The target is a MADF domain-containing protein from ants (Formicidae).

Target sequence: MFYKEDEDGNLLDDISESKELDKEIISIVRANRFLYNKNEKLYSNTQMKRLAWTTIGENLSKKKTGVEVEHRFAQLRQRFVKERKKVIQSQGRSGAGASHQIYTPQWDLYNDLMFLADTIKHRK

Starting binder: QEEEIEELEEIYDILMGIYAVLMALQAKLRLELRENGNEEAEEILKFLEEIQEEFAEAIEEVIEKIEEEEEEQ

Modelled complex:
Amino acid sequence: MFYKEDEDGNLLDDISESKELDKEIISIVRANRFLYNKNEKLYSNTQMKRLAWTTIGENLSKKKTGVEVEHRFAQLRQRFVKERKKVIQSQGRSGAGASHQIYTPQWDLYNDLMFLADTIKHRK
Amino acid sequence: QEEEIEELEEIYDILMGIYAVLMALQAKLRLELRENGNEEAEEILKFLEEIQEEFAEAIEEVIEKIEEEEEEQ
Repeated sequence: MFYKEDEDGNLLDDISESKELDKEIISIVRANRFLYNKNEKLYSNTQMKRLAWTTIGENLSKKKTGVEVEHRFAQLRQRFVKERKKVIQSQGRSGAGASHQIYTPQWDLYNDLMFLADTIKHRK
Repeated sequence: QEEEIEELEEIYDILMGIYAVLMALQAKLRLELRENGNEEAEEILKFLEEIQEEFAEAIEEVIEKIEEEEEEQ
């Protein structure tokens, strides 16, 4: 399990540089559904996915390899899944009444990753 | 036939190459939009995304035809 940020004091430097690069990655992936939506036929096309990750990496504001970009997006997705699970579980107690507090993600990129919500299974 | 599969594979390679160019252009336009706020780039991106979708569909069709030819042999 990989997180974007640690629980220590490195958050500020990491946010200023990697957050903007993460947003670049997210916006390009969102525009290319086959990279994340298993209902797309090209989703299983290993050659196309490798080409796409390499192309994304070459065209970021700070160049990265395709492997680095794919790994980074996997980390972002993994964190989103954990945050989304907390939200869904807090909502699933709909009979708890008005005083029950719904979990609100504190992660700046959570809303940018909401396009993944329908592609994620939380329980079998 | 084998000639049909080879022709389909050549078309596949061409379509893949074009898709890569389109994706590179998309990435550059998104960076331009973020850095300079060029709102005209949004209209171009929408058009580009439509073209990319058409090429993705064409690639899927070629893959299906190759799979059909291979299964019939």

Every complex described here is a model, and every binding outcome is predicted from those models rather than measured.

Problem: What do the binder edits E35→Q, in helix 1, and E49→D, in helix 2, do to the starting design?

Solution: Predicted affinity holds about level, so the starting design remains the reference. Position 35 has no steady contact either way, and the shorter D49 gives up only a faint touch on target A31.

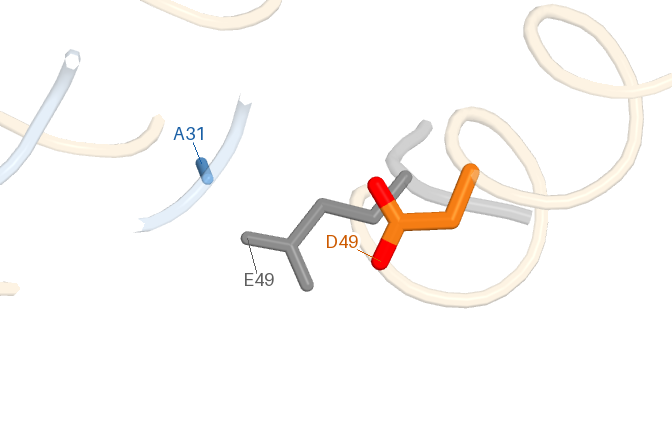
E49→D beside target A31, with the old side chain gray, the new one orange and target residues blue. Throughout, dashed lines are the polar contacts of just the one model drawn; only those that persist from model to model count as bonds in the text.

Problem: How does the binder fare with E4→I and M23→A, both in helix 1?

Solution: Predicted affinity falls sharply, and no reliable pose emerges. E4 has no steady contact, whereas M23 nestles against target N32, F34, A52 and T55. Alanine probably leaves that space unfilled.

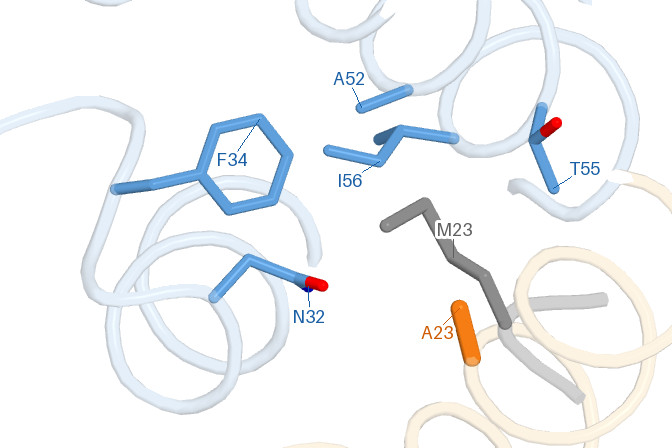
M23→A with target N32, F34, A52, T55 and I56.

Problem: What about Y12→W with Q26→M, in the same helix?

Solution: The modelled interface deteriorates. W12 rests against target Q47 but drops tyrosine's hydrogen bond to target N45. M26 loses glutamine's hydrogen bond to target N32 and finds no steady partner, so the nonpolar replacement seems poorly suited here.

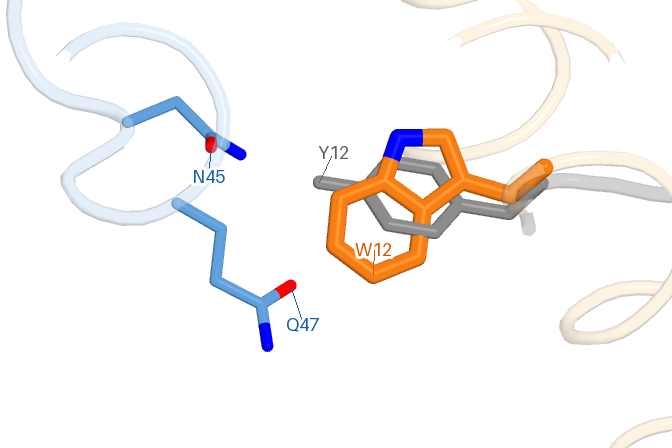
Y12→W with target N45 and Q47.

Problem: What happens with Y19→Q in helix 1 and Q52→E in helix 2?

Solution: The pair comes out far behind in the prediction, without a trustworthy pose. Both original residues hydrogen-bond to target N32, and Y19 also lies against target F34 and M48. Glutamine probably cannot replace that aromatic surface, while E52 adds a charge nearby.

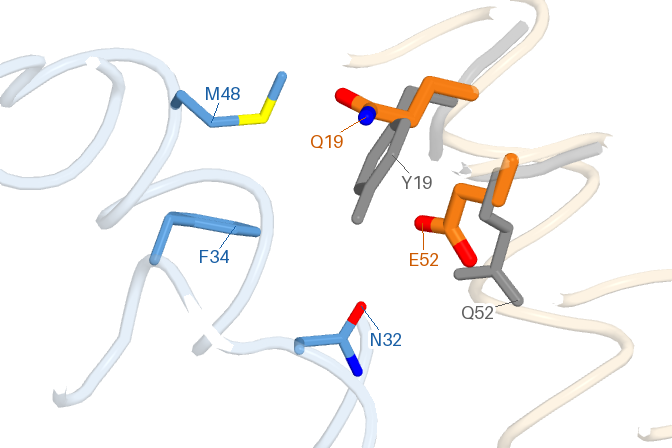
Y19→Q and Q52→E, overlaid on the earlier pose, with target N32, F34 and M48.

Problem: How do A20→Y, A56→E and E60→V work together?

Solution: The modelled interface deteriorates badly. Y20 keeps alanine's contact with target L51, reaches target T55 and hydrogen-bonds to target E58. In helix 2, V60 still meets target K41 and L42 and removes a like charge near target E40, but E56 introduces another. Pressing that glutamate against the hydrophobic target F34 and L42 may outweigh the gains.

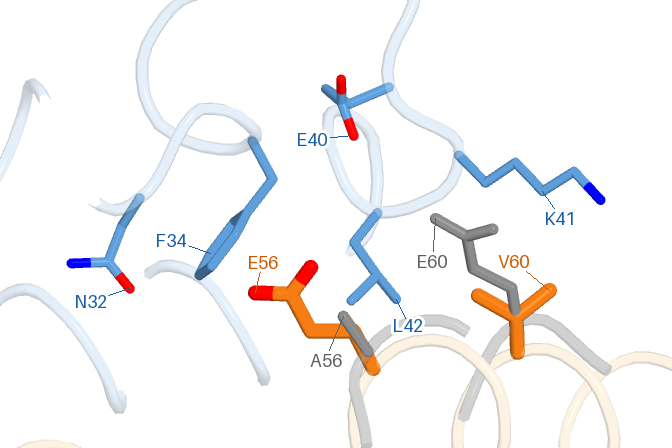
E60→V and A56→E with target N32, F34, E40, K41 and L42.

Problem: What follows from M23→Q and, in helix 2, E64→K?

Solution: Predicted affinity drops steeply, and the pose becomes uncertain. Glutamine puts a polar amide into methionine's largely hydrophobic site. K64 reverses the charge that formed a salt bridge with target K41. Either could be responsible.

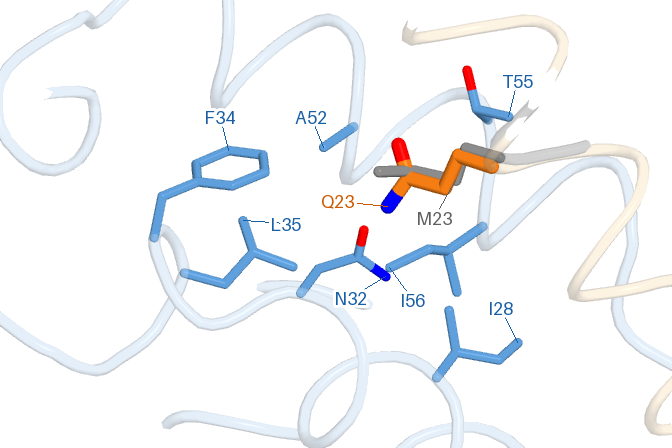
M23→Q, overlaid on the earlier pose, with target I28, N32, F34, A52, T55 and I56.

Problem: What is the effect of A20→N and L31→E, along helix 1?

Solution: This variant lands far behind in the prediction and has no dependable pose. A20 sits against target L51, a poor neighbor for an amide. L31 lies against target E24 and S61, where a glutamate may be repelled by the acid.

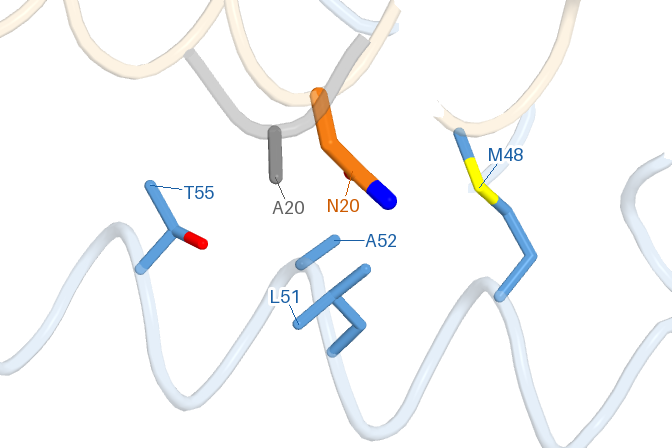
A20→N with target M48, L51, A52 and T55.

Problem: How does M23→L combined with Q52→N compare?

Solution: The modelled interface improves, and this becomes the reference. L23 keeps target A52 and T55 and trades target N32 and F34 for I56, a plausible fit for a branched hydrophobe. The shorter N52 loses its hydrogen bond and only grazes target N32. That points toward leucine as the source of the gain, though neither edit is tested alone.

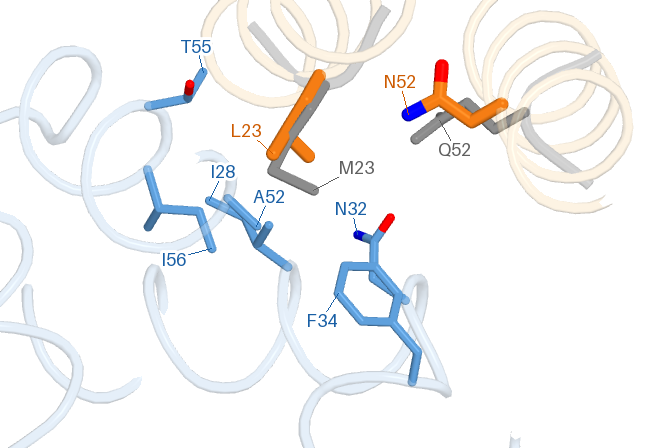
M23→L and Q52→N with target I28, N32, F34, A52, T55 and I56.

Problem: What do R30→S in helix 1 and E49→V in helix 2 do?

Solution: Predicted affinity falls. In the reference, R30 leans on target S27 and E49 on target A31. The replacements hardly touch them, probably for lack of reach. Binder R34 also loses a salt bridge to target E24.

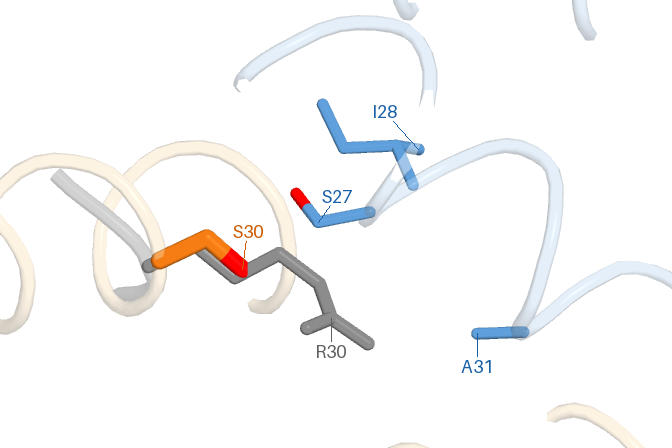
R30→S with target S27, I28 and A31.

Problem: Where do M16→S and L31→P take the design?

Solution: It comes out far behind in the prediction, in a shifted pose. M16 covers target Q47, M48 and L51, whereas serine just skims the latter two. P31 keeps target E24 but loses target S61, and proline may also distort helix 1.

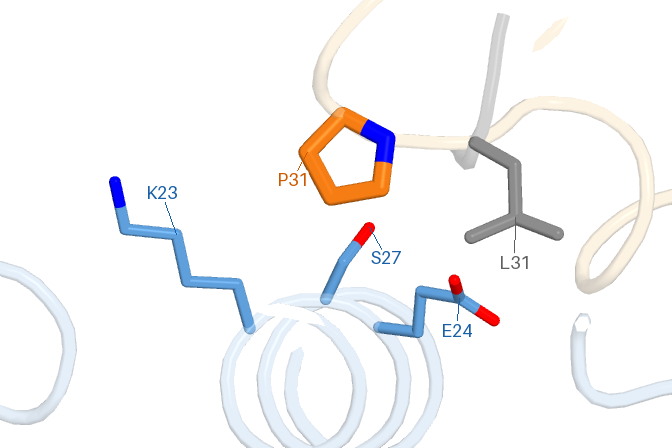
L31→P, with the old binder overlaid on the new pose, beside target K23, E24 and S27.

Problem: What comes of A24→Q, Q26→N and R34→M, all in helix 1?

Solution: The modelled interface deteriorates markedly. Q24, like alanine, only brushes target T55 and N59. The shorter N26 loses the hydrogen bond to target N32. M34 lies along target K23, E24 and S27 but cannot form arginine's salt bridge with that glutamate. The lost polar links are the likeliest cost.

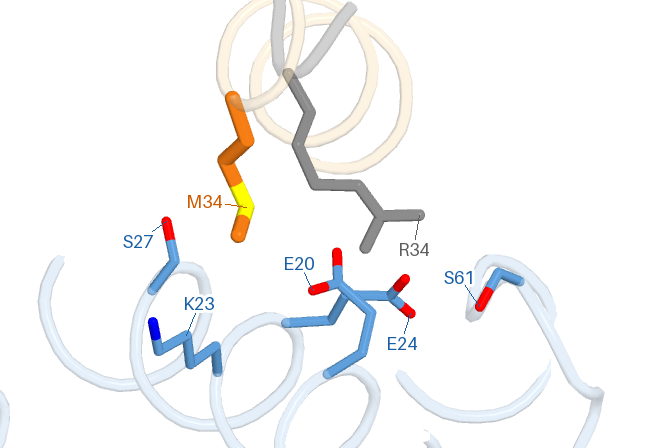
R34→M with target E20, K23, E24, S27 and S61.

Problem: How does A20→Y fare when paired with E64→S?

Solution: Predicted affinity plunges, leaving no credible pose. Serine gives up the salt bridge to target K41, and tyrosine may crowd alanine's spot against target L51. Each variant with a larger residue at 20 has fallen far behind, though always with other edits present.

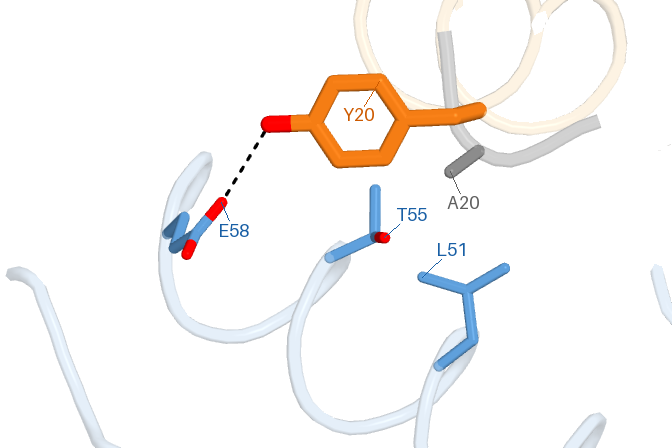
A20→Y with target L51, T55 and E58.

Problem: What happens with Y12→R, L31→R and I63→V?

Solution: The trio comes out ahead in the prediction and is carried forward as the reference. R31 keeps leucine's contact with target S61 and reaches the backbone of target N59 with a hydrogen bond, the likeliest gain. R12 gives up tyrosine's hydrogen bonds to target N45 and Q47. Position 63, in helix 2, touches the target only lightly before and after.

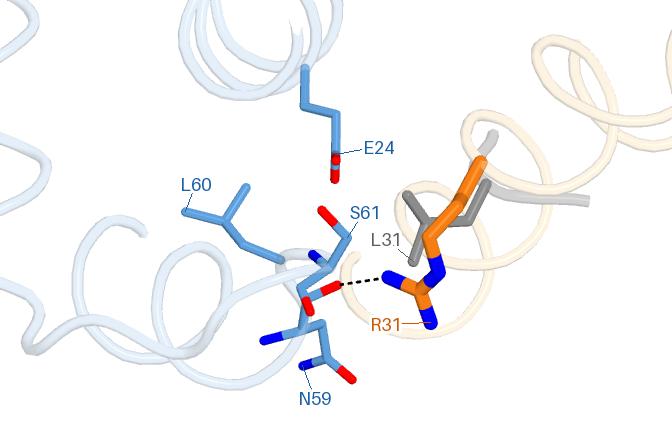
L31→R with target E24, N59, L60 and S61.

Problem: What does R12→Y do alongside E64→I?

Solution: The modelled interface deteriorates severely. Y12 regains its hydrogen bonds to target N45 and Q47, while I64 stays against target K41 without the salt bridge. A hydrophobe may suit that charged neighbor poorly, but the two effects cannot be separated.

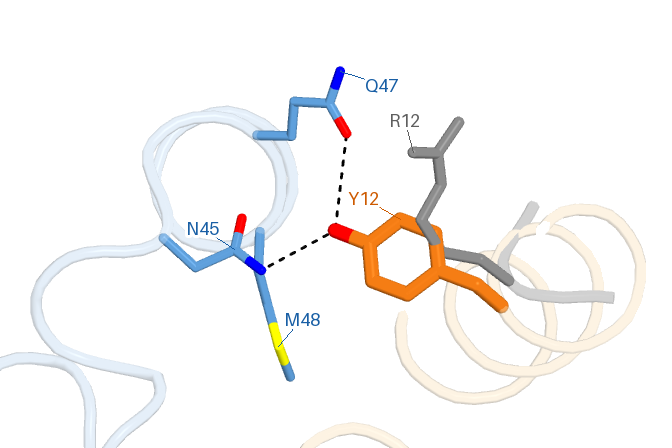
R12→Y with target N45, Q47 and M48.

Problem: What about D13→E and A24→L, in helix 1?

Solution: Predicted affinity falls a long way, with no convincing pose. D13 only grazes target Q47, as A24 does target T55 and N59. Such faint contacts explain little, although leucine may need more room than position 24 offers.

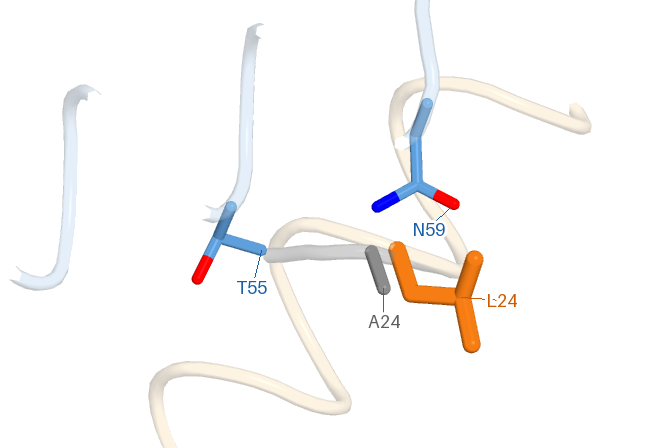
A24→L with target T55 and N59.

Problem: How do A56→V and E64→T, both in helix 2, compare?

Solution: Predicted affinity rises, making this the new reference. Where alanine scarcely touches target L42, V56 settles against target F34, a natural hydrophobic pairing. T64 loses the salt bridge and hardly meets target K41, so that bridge is dispensable here and may not explain the earlier setbacks.

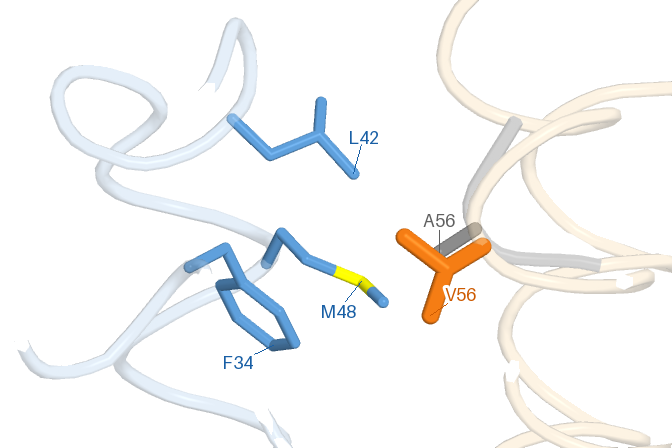
A56→V with target F34, L42 and M48.

Problem: What is the result of D13→N with L23→F?

Solution: The variant comes out well behind in the prediction, by a large margin. N13 loses the hydrogen bond that aspartate makes to target Q47 in the current reference. F23 keeps leucine's partners and adds target I28 and N32, but its ring may overfill the site.

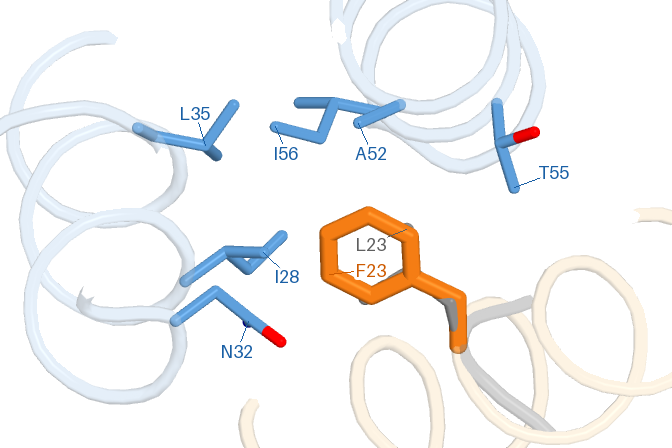
L23→F with target I28, N32, A52, T55 and I56.

The best design comes from the A56→V and E64→T round and also carries Y12→R, M23→L, L31→R, Q52→N and I63→V. Its interface is confidently modelled, and its predicted affinity is far above that of the start.

Final binder: QEEEIEELEEIRDILMGIYAVLLALQAKLRRELRENGNEEAEEILKFLEEINEEFVEAIEEVVTKIEEEEEEQ

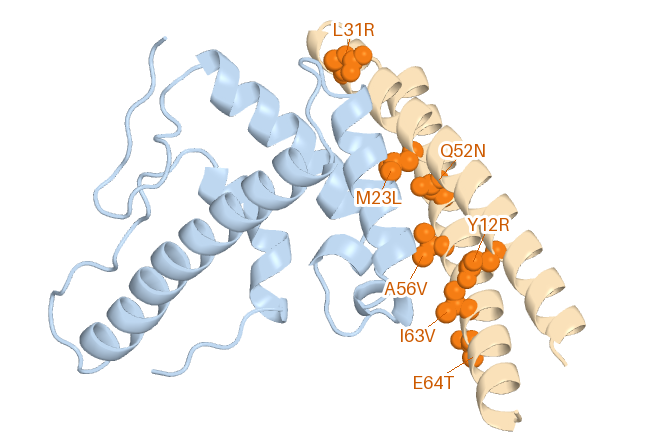
The whole final complex, with the target pale blue, the binder pale orange and side chains that differ from the start as orange spheres.

The predictions favor a hydrophobic center, with the caveat that edits were always tested in groups. Binder M16 and Y19 cover target M48, L51 and F34, and a medium aliphatic side chain at 23, preferably leucine, meets target A52, T55 and I56. From helix 2, V56 rests on target F34 and I59 on target L42 and M48. Positions 20 and 24 seem best left as alanine.

Around that center, the predictions favor polar side chains that reach a partner: binder D13 to target Q47, K28 and R31 to target N59, R34 to target E20, E53 to target R33, and E67 to target K41. Binder Q26 and R30 also appear worth keeping. They disfavor a tiny, polar or aromatic residue at 23, small or polar replacements at 16 and 19, proline at 31, and new acids beside target E24 or E40.